# Shaping an antibody against a DUF3168 protein

The target is a DUF3168 domain-containing protein from Oxalobacteraceae.

Target sequence: MSDVKVIRYLLANNAPLTAVVAASKIMAGLVPEGTELPAIAINHISGWWYGEISEQSKTCRARVQITVMASSYPEQKQIMRLVRAAVPRTRGSIAGVTVDSILREPDGPDFRDDELGIFMQTQDFFVTFSE

Starting antibody Fv, with heavy (HC) and light (LC) chains each numbered sequentially: VH: QVQLQQSDAELVKPGASVKISCKASGYTFTNYFFHWAKQKPEQGLEWIGYINSGNGNTKYNEKFKGKATLTADKSSSTAYMQLNSLTSEDSAVYFCKRGKDNHWGQGTTLTVSS VL: DIQMTQSPASLSVSVGETVTITCRASENIYFFLAWYQQKQGKSPQLLVYAASHLADGVPSRFSGSGSGTQYSLKINSLQSEDFGSYYCQHSLNNTRTFGGGTRLEIK

Co-folded model of the target and the binder:
Amino acid sequence: MSDVKVIRYLLANNAPLTAVVAASKIMAGLVPEGTELPAIAINHISGWWYGEISEQSKTCRARVQITVMASSYPEQKQIMRLVRAAVPRTRGSIAGVTVDSILREPDGPDFRDDELGIFMQTQDFFVTFSE
Amino acid sequence: QVQLQQSDAELVKPGASVKISCKASGYTFTNYFFHWAKQKPEQGLEWIGYINSGNGNTKYNEKFKGKATLTADKSSSTAYMQLNSLTSEDSAVYFCKRGKDNHWGQGTTLTVSS
Amino acid sequence: DIQMTQSPASLSVSVGETVTITCRASENIYFFLAWYQQKQGKSPQLLVYAASHLADGVPSRFSGSGSGTQYSLKINSLQSEDFGSYYCQHSLNNTRTFGGGTRLEIK
């Protein structure tokens, strides 16, 4: 999905973020079994198309969710701050995709399992792009 | 050998309270959470809540708030669940479980009968 | 509250068959999911935690998978000792909800 591709590109090429979360642990879709924390998952949530069906290019607005997973609450919050900084309001050619805008949604909820030592939070973005 | 020994079956009248115990042995009591679950005959499991035996912090299923109170006594290595204002709907087998792994008590049968 | 819908409710199978039991959550539980086995008259036993990690001592014929709202427990080459009831349970945000259970009967 072009929306996930755009977001992953921004995160994986952000030096402050990849210093804390290896680029190989910034993943589209499901984080594989046994992946050591911290890790980041990026998922397409929804999308809709604008423009005439007969046109060769269309504008899509997609909701993308970033999930940060860490071994402690402070680490999870540090990584989420870096994620937000790595995905600014922007437009242009990103990962070969023509991006019209990226808009950050309200902060997502915290999720945790104290027994497993897993601390998570989500952050949604709307990515508007043309293809 | 890790063991969780629960107290004996109880027969009680509606409106009473009961306190079910779960005595732990074979490990460091304060290193684990204790979970409690309810199972009615021929029905599934319901999670009641947990207690962190190290610091006393609890978490309850909303359905059991006000019904169940979880405590732990470090000196006796025993977790307790008190059930209040008993009705026939509270008749069930109650299990304690050590968190993180596969150690369960044997179950305590509670019968609430008028 | 997160609701857990488990299917099928019961299943009759022969030794050596492969069985898949599914569990659907009312919202994304990520990988905060466990599977339990309960034989009649016994306490439940943990099989799988964190969606896909086998508990100690669980045979490799058991496997868990899934993500988001959809999770499965698979039993390859069913053995006679595998009959009983199976329950999923989410553990998101330190709360737990069991699924309704699946009774597995050997033909």

Every structure, gain and loss described here is a computational estimate rather than a measurement.

## HC CDR1 and the first two LC loops

Which is predicted to bind more tightly, the starting design or a mutant with methionine in place of HC Phe33 and valine in place of HC His35? The mutant. Position 33 trades contact with target Glu115 for Asp114, while position 35 still rests against Glu115 but loses its hydrogen bond. The pose shifts, and Glu115 gains a salt bridge to HC Lys97 and a backbone hydrogen bond to HC Lys100. The slimmer side chains may allow this rearrangement, though neither can be credited alone. This mutant becomes the reference, the design to beat.

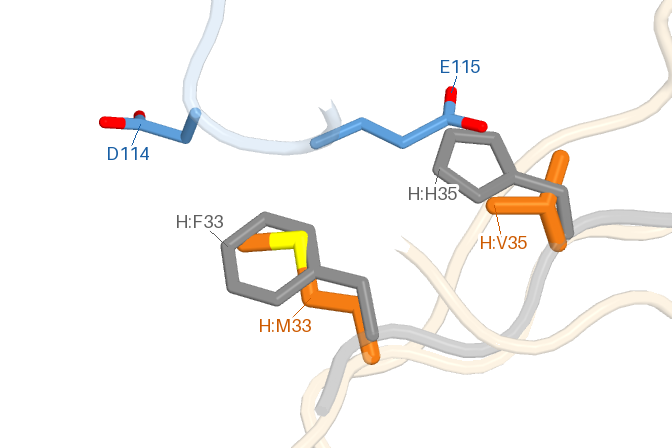
HC Met33 and Val35 near target Asp114 and Glu115, with the old binder laid onto the new pose (old side chains gray, new orange, target blue). Each close-up shows one of several predicted models, with close polar atoms joined by dashes; the discussion ignores those that don't recur across predictions.

Suppose glutamate goes in place of LC Tyr30: is binding predicted to drop? Yes, steeply. The tyrosine lies against target Phe111 and Met120, whereas the mutant cannot be placed reliably. A charged carboxylate is probably a poor substitute for a ring on this greasy patch.

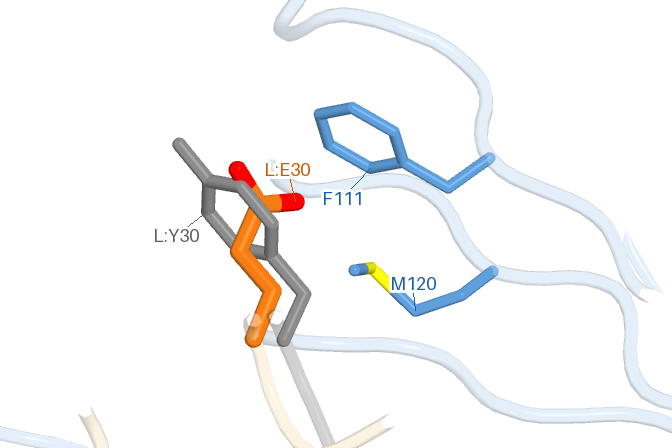
LC Glu30 laid onto the earlier pose, beside target Phe111 and Met120.

Are tryptophan in place of LC Phe31 and glutamine in place of LC His53 harmful or helpful? Helpful, by prediction, and both are kept. Phe31 touches target Thr67 and Met69; the larger tryptophan reaches Val31, Ala41 and Met69, plausibly covering more nonpolar surface. Gln53 stays against target Glu36 but exchanges histidine's hydrogen bonds to the Thr35 and Glu36 backbone for one to the Leu37 backbone. Either change could be responsible.

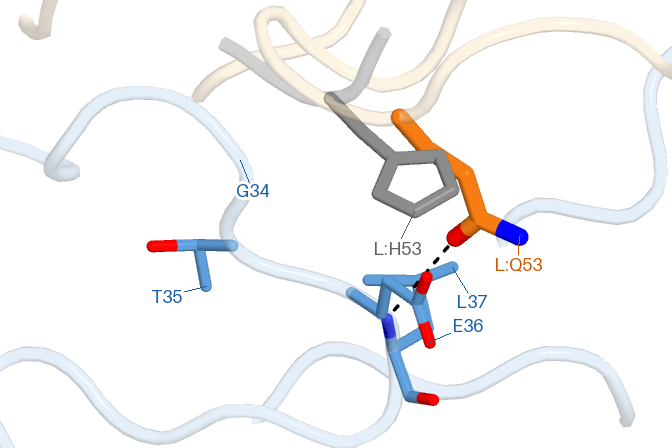
Glutamine in place of LC His53, beside target Gly34 through Leu37.

## HC CDR3 and the LC contacts around it

Is valine in place of LC Tyr30, together with proline in place of LC Tyr49, a gain or a loss? Seemingly a heavy loss, with no dependable modelled complex. Two rings disappear, one from target Phe111 and Met120, the other from Leu116 and Ile118. Proline could also distort the framework strand.

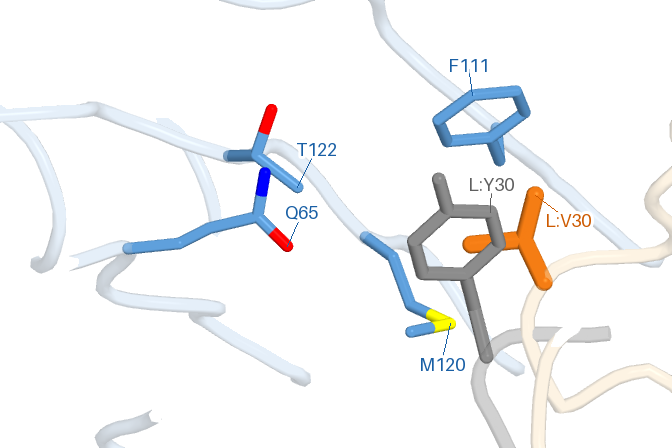
Valine in place of LC Tyr30, with target Gln65, Phe111, Met120 and Thr122.

Does a mutant with glutamine in place of HC Lys100 and phenylalanine in place of LC Tyr49 gain binding? No, it is predicted to lose a great deal, and its pose is uncertain. In the reference, HC Lys100 makes a backbone hydrogen bond with target Glu115 and touches Leu116, which LC Tyr49 also contacts. The changes remove a positive charge and a hydroxyl, and their effects cannot be separated.

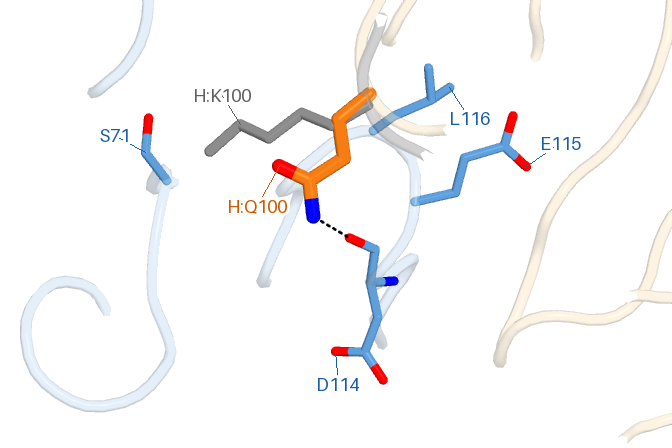
Glutamine in place of HC Lys100, near target Ser71, Asp114, Glu115 and Leu116.

What should we expect from proline in place of LC Tyr49 and tyrosine in place of LC Asn94? Probably much weaker binding, and no convincing pose emerges. LC Asn94 hydrogen-bonds to the backbone of target Arg112 and to both the backbone and side chain of Asp114. A bulky ring may not fit that network, but the loss of Tyr49 from target Leu116 and Ile118 could matter as much.

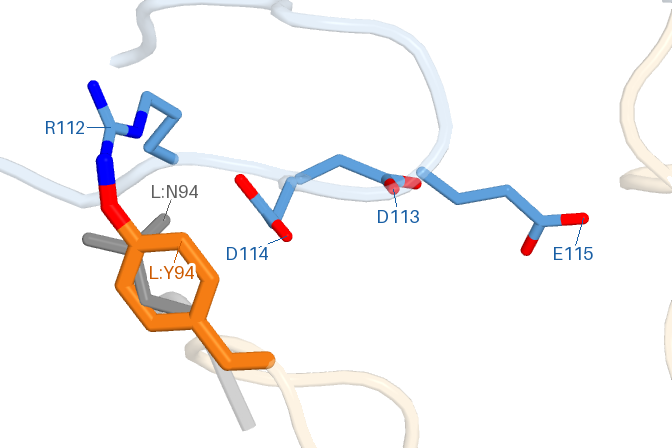
Tyrosine in place of LC Asn94, beside target Arg112 through Glu115.

Compare the reference with a mutant carrying arginine in place of HC Lys97 and glycine in place of LC Leu92: which binds more tightly? The reference, by a wide predicted margin; the mutant finds no trustworthy position. Arginine keeps the charge that pairs with target Glu115 but alters its shape, while glycine removes the side chain resting on target Phe111. Either might be costly.

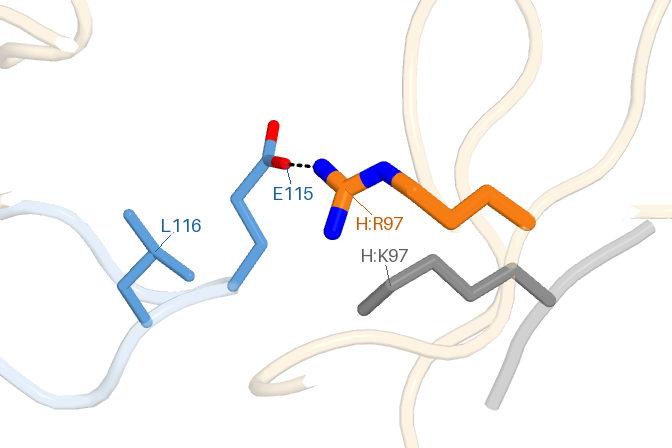
Arginine in place of HC Lys97, near target Glu115 and Leu116.

With tyrosine in place of HC Lys100 as the only change, is binding predicted to fall? Yes, sharply, and the pose becomes unreliable. Tyrosine could in principle keep the backbone bond to target Glu115, so the side chain seems to matter. Lysine's flexibility, or its charge near an acidic loop, may be the reason.

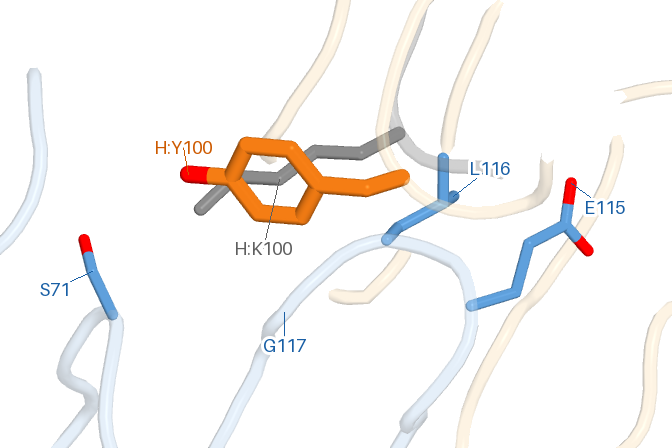
HC Tyr100 laid onto the earlier pose, near target Ser71, Glu115, Leu116 and Gly117.

## LC CDR2 and CDR3

Does valine in place of LC Ala51 harm or help? It is predicted to help, and joins the reference. Alanine makes no consistent contact, but valine reaches target Val31. LC Trp31 also picks up target Met27 and Ala39, and LC Lys74 forms a salt bridge with target Glu33. A little extra hydrophobic bulk appears to settle this side of the interface.

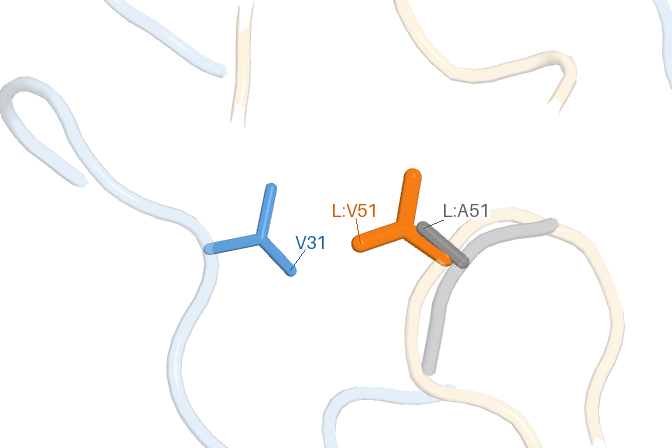
Valine in place of LC Ala51, beside target Val31.

Do histidine in place of HC Lys100 and glycine in place of LC Ser91 add up to a gain or a loss? Apparently a large loss, without a credible modelled pose. Glycine lacks the hydroxyl that bonds to target Asp113, and histidine is again a departure from the long, charged lysine beside target Glu115. Both may contribute.

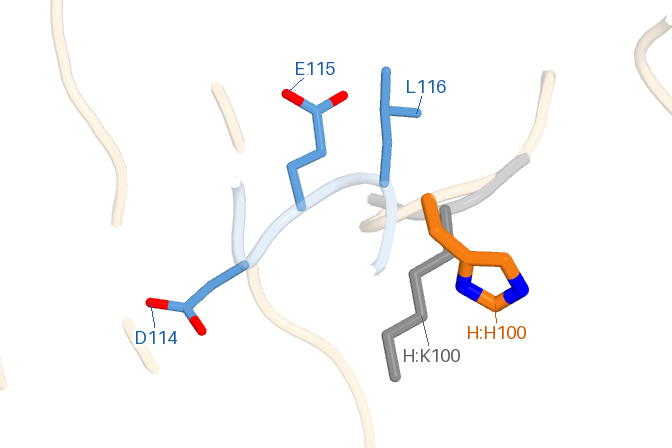
HC His100 laid onto the earlier pose, near target Asp114, Glu115 and Leu116.

Should glycine in place of LC Ala50, with alanine in place of LC Ser91, count as a gain? No, predicted binding falls a long way. LC Ala50 sits against target Leu37 and Ile118, while glycine only grazes Ile118. LC Ala91 still touches target Asp113 but cannot make serine's hydrogen bond. The LC Ser52 contact with target Thr35 and the LC Lys74 salt bridge also vanish, suggesting that these small trims loosen the wider fit.

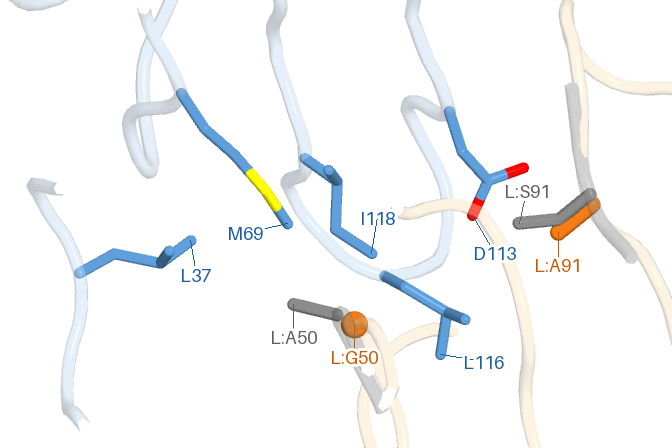
LC Gly50 and Ala91, with target Leu37, Met69, Asp113, Leu116 and Ile118.

What is the expected outcome of alanine in place of LC Ser52? Probably improved binding, so the change is carried forward. Both residues lie against target Thr35, but only serine hydrogen-bonds to its backbone. The contacts do not explain the gain, though evidently this bond is dispensable in the model.

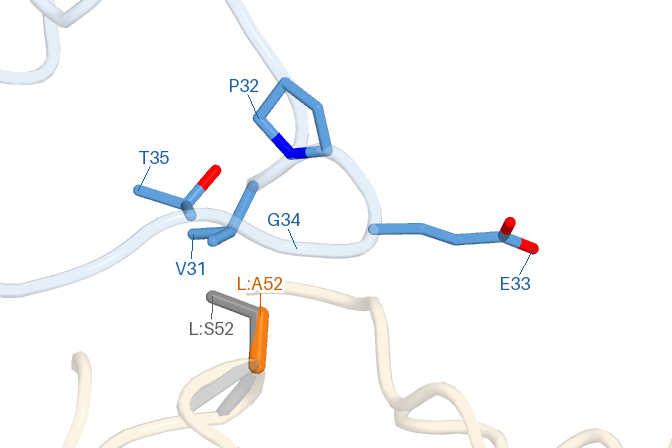
Alanine in place of LC Ser52, beside target Val31 through Thr35.

## Across the interface

Which looks tighter, the reference or a mutant with histidine in place of HC Lys97 and arginine in place of LC Ser91? The reference, according to the prediction. LC Arg91 replaces serine's hydrogen bond with salt bridges to target Asp113 and Glu115, and touches Leu116. However, HC His97 hardly reaches Glu115, giving up lysine's salt bridge. HC Gly99 gains a backbone bond to Glu115, but HC Val35 and Lys100 lose hold of it, and LC Trp31 leaves target Met27. The new charge pairs apparently fail to cover these losses.

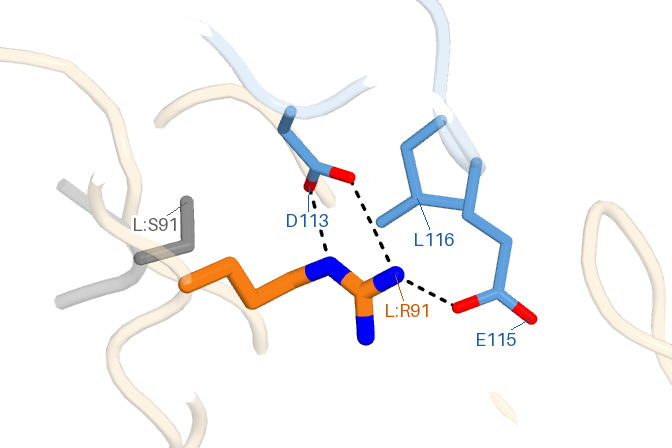
Arginine in place of LC Ser91, with target Asp113, Glu115 and Leu116.

Assume valine goes in place of LC Tyr30, this time alone: is binding predicted to drop? Yes, greatly. Valine still touches target Phe111 and Met120, and LC Gln53 gains a bond to the target Thr35 backbone, but LC Trp31 loses target Met27, Thr35 and Leu37. Alongside the glutamate result, this suggests that position 30 needs tyrosine's size or shape, perhaps to brace its neighbor.

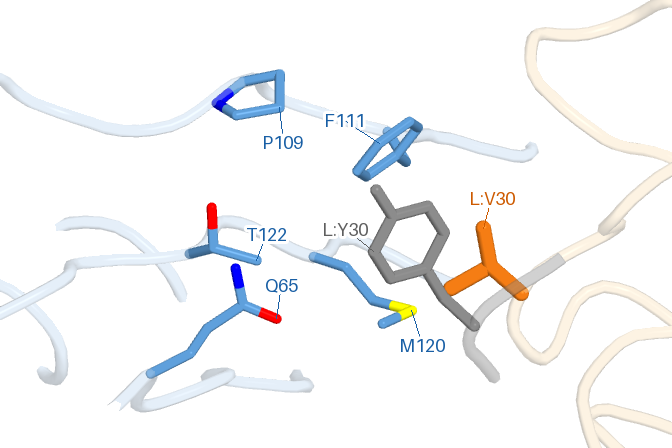
LC Val30, with target Gln65, Pro109, Phe111, Met120 and Thr122.

Are arginine in place of LC Ala52 and threonine in place of LC Asn93 harmful or helpful? Very harmful, by prediction. LC Arg52 trades target Thr35 for Pro32, Glu33 and a bond to the Val31 backbone. LC Thr93 keeps neither asparagine's contact with target Phe111 nor its backbone bond with Arg112. New links form from HC Lys59 to target Asp114 and from LC Gln53 to target Thr35, but LC Trp31 and Ala50 both shed contacts. The added polar bonds seem not to compensate, whichever change is to blame.

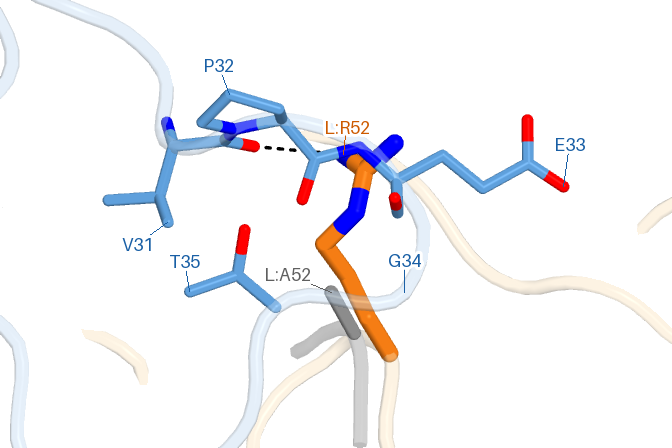
Arginine in place of LC Ala52, beside target Val31 through Thr35.

## What the target wants

The best design carries HC Met33 and Val35 with LC Trp31, Val51, Ala52 and Gln53. It is predicted to bind far better than the start, with moderate confidence in the modelled interface.

Final sequence: VH: QVQLQQSDAELVKPGASVKISCKASGYTFTNYMFVWAKQKPEQGLEWIGYINSGNGNTKYNEKFKGKATLTADKSSSTAYMQLNSLTSEDSAVYFCKRGKDNHWGQGTTLTVSS VL: DIQMTQSPASLSVSVGETVTITCRASENIYWFLAWYQQKQGKSPQLLVYAVAQLADGVPSRFSGSGSGTQYSLKINSLQSEDFGSYYCQHSLNNTRTFGGGTRLEIK

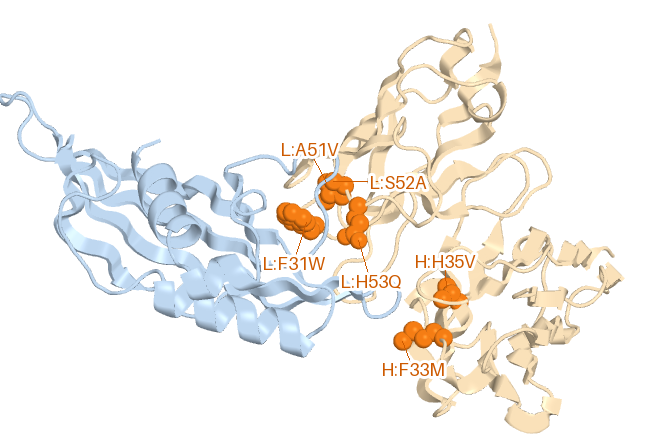
The final complex, with the target pale blue, the binder pale orange and changed side chains as orange spheres.

The predictions favor aromatic cover for the target's nonpolar surface: LC Tyr30 and Phe32 over Phe111 and Met120, LC Trp31 across Met27, Val31, Leu37 and Met69, and LC Tyr49 on Leu116 and Ile118. Compact nonpolar residues suit LC positions 50 to 52, with Gln53 bonding to the target backbone.

Around the target's Arg112 to Glu115 stretch, they favor positive charge at HC Lys97, HC Lys100 and LC Arg96, plus small hydrogen-bonding residues at LC 91, 93 and 94. HC Met33 and Val35 and LC Leu92 supply nearby packing.

The clearest things to avoid are shrinking or charging LC Tyr30 and putting tyrosine at HC 100. The other losses come from paired changes, so they warn less specifically against glycine or proline at contact positions, and against adding salt bridges at the expense of existing packing.